A phenylalanine near the start of a histidine-rich loop marks this site on the dinitrogenase iron-molybdenum cofactor biosynthesis domain-containing protein from Ignavibacterium. The site also takes in the end of a strand and a helix. The binder is a 65-residue minibinder. All structures and binding effects here come from computer modelling, not from measurement.

Target sequence: MSTTLSVAFATNDGINTSAHFGRAKYFEVFKVENGEIKSRERREKPDFHSEANHNHQNQEGHQTRHEIIFSLTEDCDYIVAAGMGYGIYDFLSSKGKHPIVTSVKSIDEALSLLIENKLENHTEKLH

Starting binder: SAAAILNPGSREYRELRRIIRPILRRRYARARRRGGPPLTEEIFEADFRPMLRALAREAAEEEAQ

This is the structural model for those sequences.
């Protein structure tokens, strides 16, 4: 039996999960097979200064931002950050992705927990 | 900033262009299988400009807060 998992972590340093999904400068992307990391890749992401869901006046801007994020993570099952807005969370979910808001700072630790299906999703932290 | 996003000489503009070009390249490659046009520079600019303006408007709204 072959088990595959792909995950993108929003990050500024490739080491720690970002508390601000939209402001994160990179996705750190892991491909995992049978519990073993097969690849690790850094993808550049635009710094979106706002992910706040309080601005409904620029729907074209929200859609553009979401499509860029989806395109950068299209090959990922999970998208993980330490903080995330409702808008992007709902968008990624609607595309069949599994967004996760974690309290775990270390990407390596969060990945290990995810592989074991033990990484908790703290949706009460959505903003 | 909104001004940096729209300025071809800025780092922010160049980063967006660098990130968005492969995205559009993949979209047009998929559309090609259904008879769509190839991604020429003219078509890239026509698609890129509205995306850039939408992102700049969003940034300008944040700056006004």

At the start, the binder's second helix lies against target Glu44, Pro46, Ile68 and Leu72, while its third meets Phe48, Ser50 and the stretch from Glu60 to Ile68. Each candidate is made from and compared with the reference, the best design so far, which is initially the starting binder. Edited residues always belong to the binder.

The first candidate, Pro50 to Lys with Ala59 to Glu, is predicted to bind more weakly. Position 50 has no steady target contact either way. Glu59 adds a hydrogen bond to target His49 and a salt bridge to Arg65, but binder Arg18 loses its bridge to Glu44 and Ile19 comes off Lys45. Neither edit can be singled out.

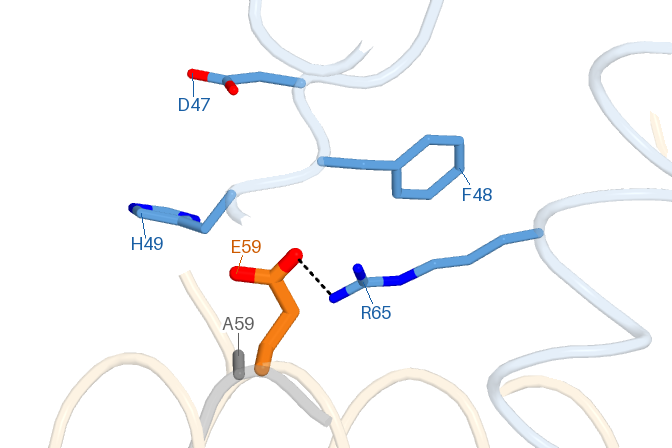
Ala59 to Glu near target Phe48, His49 and Arg65, with the old side chain gray, the new one orange and target residues blue. The close-ups each come from a single predicted structure, whose polar contacts are dashed; the description keeps to bonds found in a majority of the models.

With Arg26 to Lys and Glu58 to Trp, computed binding goes down. Arg26 only grazes target Ser71, but Glu58 hydrogen-bonds to His62 and pairs with Arg65. A bulky, uncharged tryptophan cannot keep that salt bridge and may crowd the spot, although the candidate has no reliable pose to confirm this.

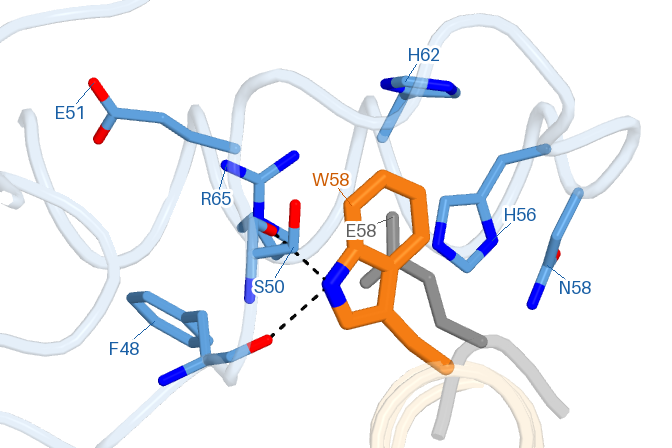
Glu58 to Trp near target Asn58, His62 and Arg65.

Leu16 to Ala is predicted to be strongly deleterious. The leucine rests against the ring of target Pro46, and with alanine the model cannot place the binder confidently. A methyl group is probably too short to fill this space.

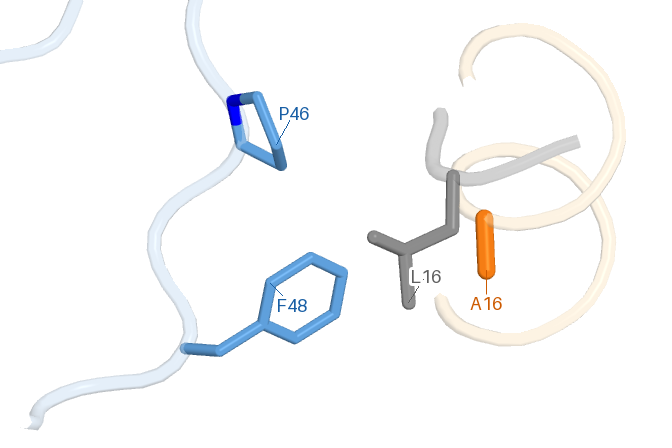
Leu16 to Ala beside target Pro46 and Phe48.

Arg27 to Asp underperforms in silico. The arginine brushes target Glu67 and Ser71, whereas the aspartate makes no lasting contact. Putting a negative charge in place of a positive one near Glu67 is a plausible cause.

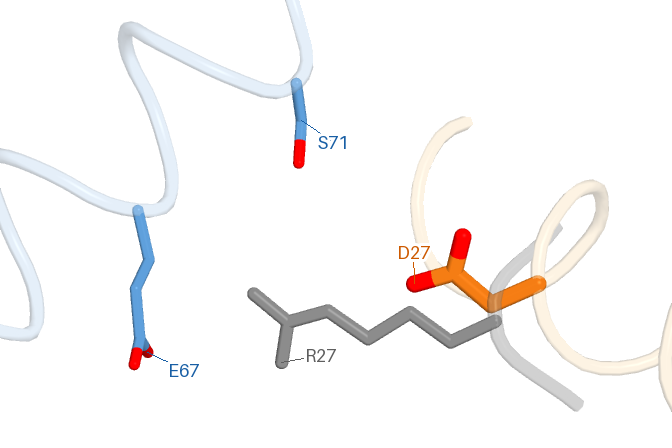
Arg27 to Asp beside target Glu67 and Ser71.

Changing Arg18 to Tyr and Arg26 to His gives a candidate far inferior by the score. Tyrosine cannot replace the salt bridge from Arg18 to target Glu44, and the edits together strip positive charge from a helix that faces several glutamates. That may explain the drop, but the new pose is uncertain.

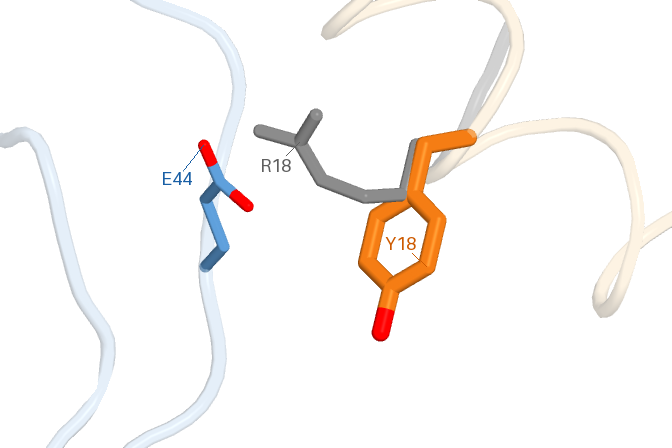
Arg18 to Tyr by target Glu44, with the candidate overlaid on the reference pose.

Glu12 to Gln, paired with Arg30 to Ser, lowers computed binding. Glu12 hardly reaches target His49, while Arg30 forms a salt bridge with Glu74 that serine cannot make. The lost bridge is the likelier cause, though no dependable pose emerges and the edits are not separated.

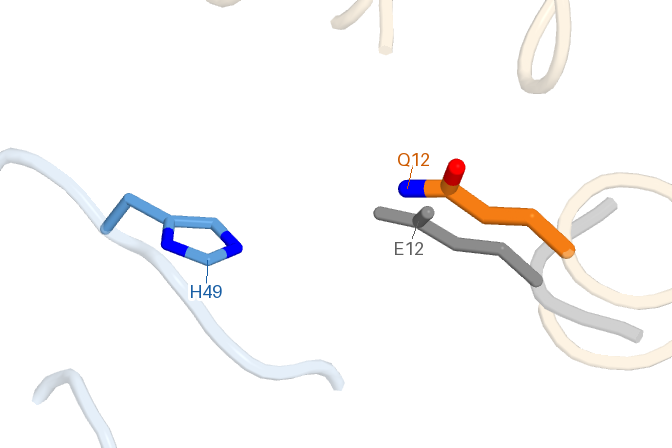
Glu12 to Gln near target His49.

Ala59 to Glu, this time with Glu62 to Ala, is predicted to be beneficial. Glu59 takes over hydrogen bonding to target Ser50, which Ala62 only skims, and binder Glu58 adds contacts with Arg65 and the His62 backbone. Since Glu59 also appears in the first candidate, its value seems to depend on the accompanying edit, and this loop may suit one acid here better than two. Both edits enter the reference.

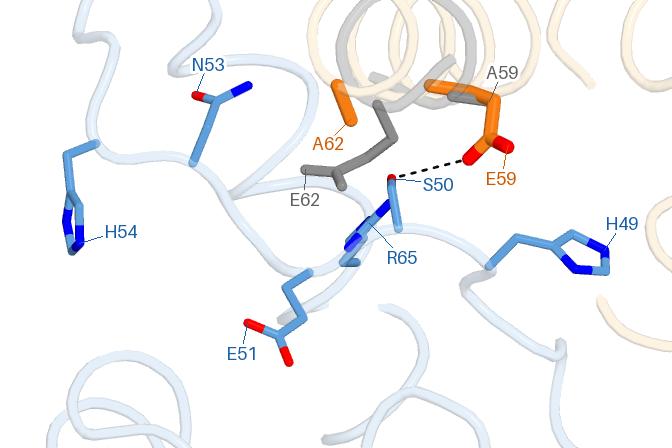
Glu62 to Ala and Ala59 to Glu near target His49, Ser50 and Arg65.

Leu16 to Gln is predicted to be neutral. Glutamine keeps only a faint contact with target Pro46, and the pose shifts: binder Ile19 leaves Leu72, Ile20 and Ile23 leave Ile68, and Arg26 finds a salt bridge with Glu41. Set beside alanine, this suggests that size matters more than strict hydrophobicity at position 16. The reference keeps leucine.

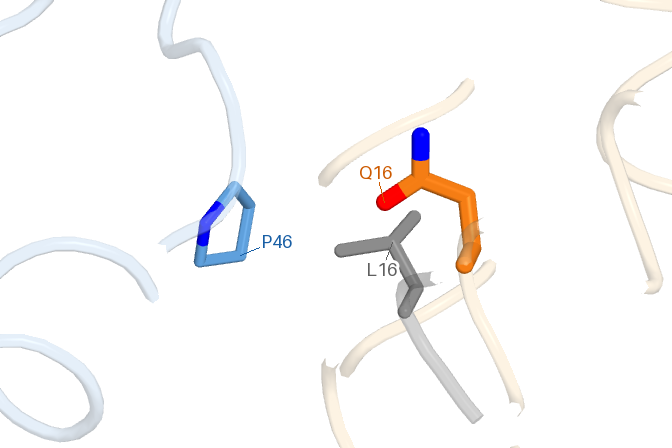
Leu16 to Gln beside target Pro46.

After Ile19 to Glu and Met51 to Leu, computed binding falls sharply. In the reference, Ile19 sits among target Glu44, Lys45, Pro46 and Leu72, and Met51 lies against the target helix. The candidate has no trustworthy pose. Burying an acid on a largely nonpolar patch next to Glu44 is probably costlier than the conservative leucine swap.

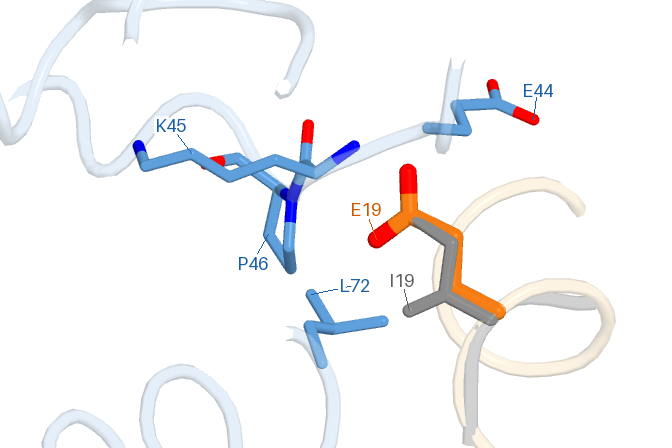
Ile19 to Glu among target Glu44, Lys45, Pro46 and Leu72, with the candidate overlaid on the reference pose.

The candidate with Glu58 to Gly and Gln65 to Phe is inferior by the score. Glycine gives up the packing, the hydrogen bonds to target His62 and the salt bridge to Arg65, and it may also loosen the helix. Phe65, at the binder's tip, offers only a glancing contact with Asn53 in return.

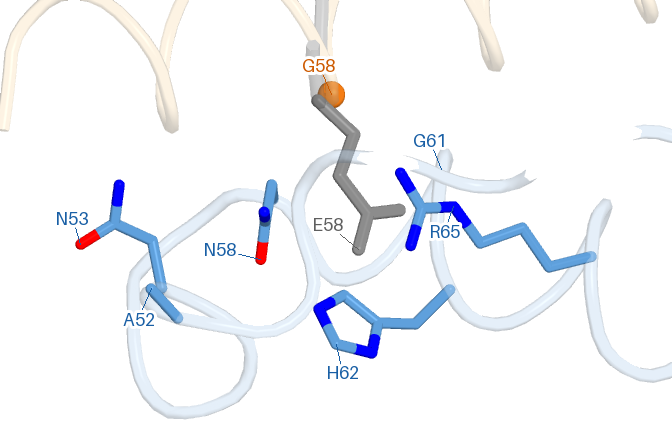
Glu58 to Gly near target Gly61, His62 and Arg65.

Ile23 to Ala with Glu58 to Leu leaves computed binding about level. Ala23 still meets target Ser71 and Leu72 but no longer Ile68. Leu58 trades polar bonds for packing against Asn58, Gly61, His62 and Arg65, so an acid is apparently not essential there. Elsewhere, binder Arg26 gains a bridge to Glu41 and Leu16 leaves Pro46. Neither edit is kept.

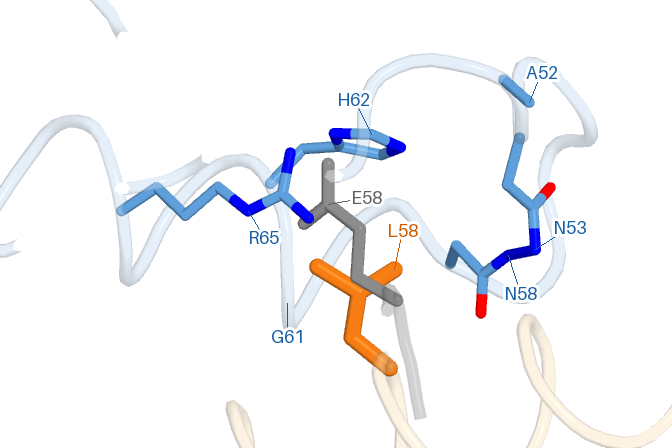
Glu58 to Leu near target Gly61, His62 and Arg65.

Glu15 to Met outperforms the reference in silico. The glutamate sits close to the like charge of target Glu44, whereas methionine lies along Glu44, Lys45 and Pro46. Binder Arg11 now pairs with Glu44, and Ile19 trades Glu44 and Lys45 for Ile68. This single edit probably both relieves repulsion and adds nonpolar contact, and it is carried forward.

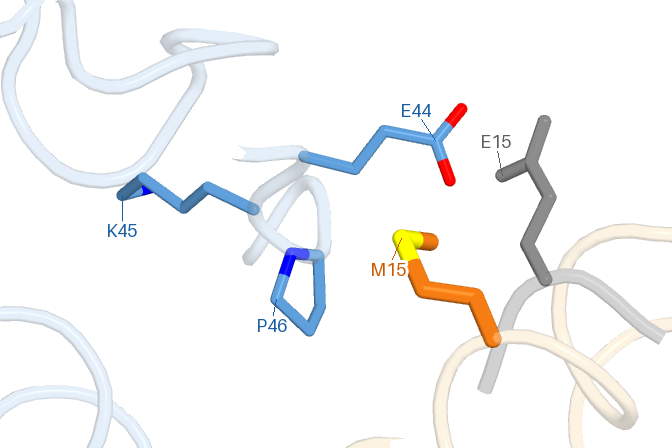
Glu15 to Met beside target Glu44, Lys45 and Pro46.

Glu12 to Met together with Arg25 to Glu is predicted to bind more tightly. Glu12 lightly touches the acidic target Asp47, while Met12 settles onto Pro46. Binder Glu59 also switches its hydrogen bonding from His49 to Ser50. Position 25 stays clear of the target, so Met12 is the likelier contributor, though it is not tested alone. Both edits join the reference.

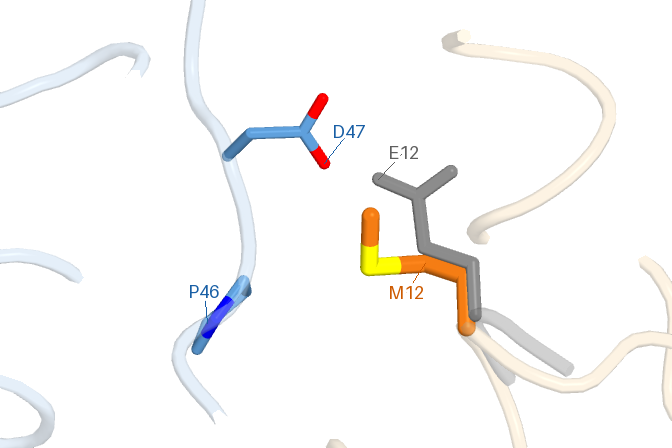
Glu12 to Met beside target Pro46 and Asp47.

Arg18 to Lys and Ile19 to Lys are jointly predicted to be highly deleterious. Lys18 keeps the charge but not the salt bridge to target Glu44. Lys19 retains Leu72 but loses Pro46 and Ile68, and binder Arg26 loses its bridge to Glu74. Together with the glutamate candidate, this suggests that the patch under position 19 tolerates neither charge, although both tests include a second edit.

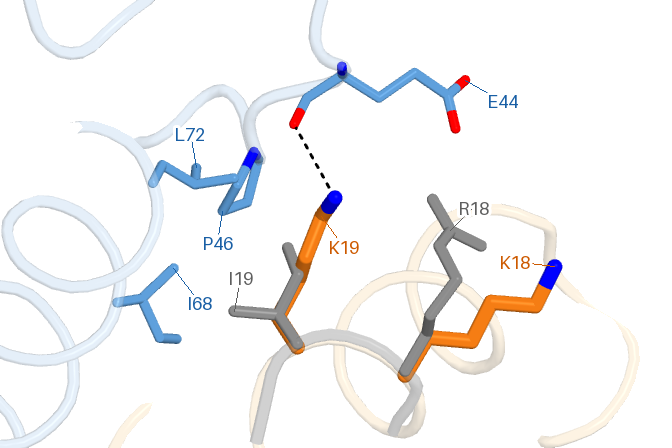
Ile19 to Lys and Arg18 to Lys near target Glu44, Pro46, Ile68 and Leu72.

With Arg26 to Tyr and Leu55 to Thr, the binder underperforms by a wide margin in silico. In this reference, Arg26 hydrogen-bonds to target Ser71 and pairs with Glu74, and Leu55 nestles against Phe48, Thr64 and Arg65. Tyrosine lacks the charge, and threonine is shorter, more polar and less suited to a helix. Either could be responsible, and the pose is too uncertain to tell.

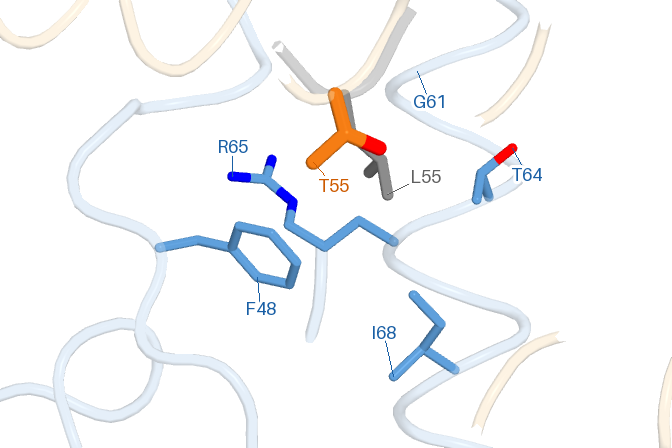
Leu55 to Thr near target Phe48, Thr64 and Arg65, with the candidate overlaid on the reference pose.

Pro22 to Arg with Glu58 to Asp is superior by the score. In the current reference, Glu58 merely lies against target Gly61, while the shorter aspartate hydrogen-bonds to target Asn58 and forms a salt bridge with Arg65. Arg22 just reaches Ser71, and removing a proline may steady its helix, although binder Ile20 loses touch with Ile68. The credit cannot be divided, and both edits are kept.

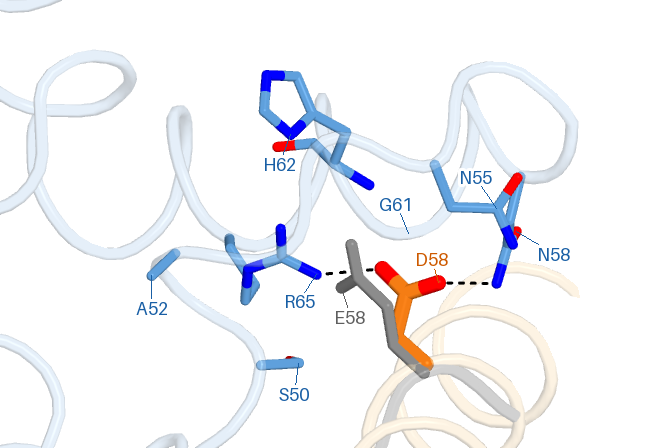
Glu58 to Asp near target Asn58, Gly61, His62 and Arg65.

Arg11 to Pro and Ala62 to Glu send computed binding down. Proline drops the salt bridge to target Glu44. Glu62 touches His49 but, unlike alanine, not Ser50, and binder Glu59 loses its hydrogen bonds to Ser50. A new bond from binder Asp58 to His62 does not make up the difference. This again hints that acids at 59 and 62 interfere, though the lost arginine could matter as much.

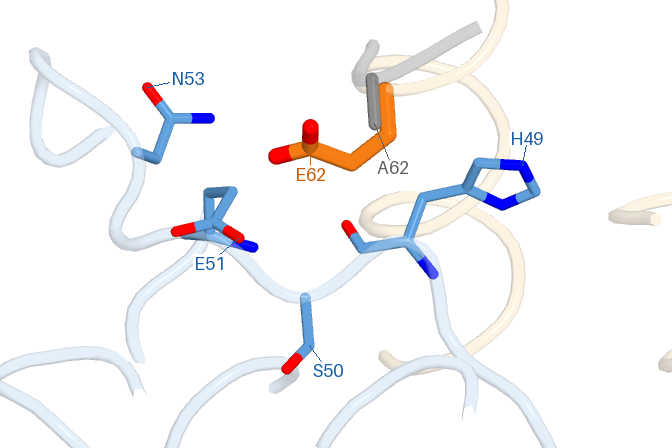
Ala62 to Glu beside target His49 and Ser50.

The best design overall carries Glu12 to Met, Glu15 to Met, Pro22 to Arg, Arg25 to Glu, Glu58 to Asp, Ala59 to Glu and Glu62 to Ala. It is predicted to bind much more tightly than the starting binder, with a confidently modelled interface.

Final binder: SAAAILNPGSRMYRMLRRIIRRILERRYARARRRGGPPLTEEIFEADFRPMLRALARDEAEAEAQ

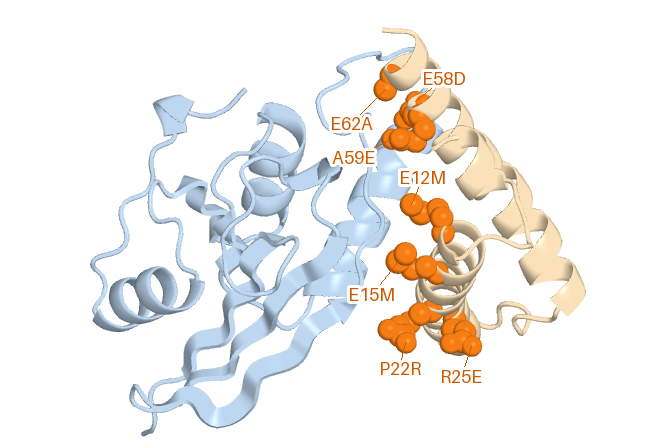
The final complex, with the target pale blue, the binder pale orange and side chains that differ from the start as orange spheres.

Against this target, the predictions favor a nonpolar core edged with matched charges. Binder Met12, Met15 and Leu16 cover target Pro46, Ile19 and Ile23 cover the surface around Ile68, and Leu55 meets Phe48, Thr64, Arg65 and Ile68, with Met51 alongside. Around them, arginines at binder positions 11, 26 and 27 answer target Glu44, Glu74 and Glu67. On the third helix, the model prefers Asp58 toward target Asn58 and Arg65, Glu59 toward His49 and Ser50, and a small residue at 62.

The predictions argue against acids at 15 and 27, which face target glutamates, and against alanine at 16. With less certainty, because these edits come in pairs, they also disfavor a charge at 19, threonine at 55, glycine or tryptophan at 58, acids at both 59 and 62, and replacing the arginines that reach the target's glutamates.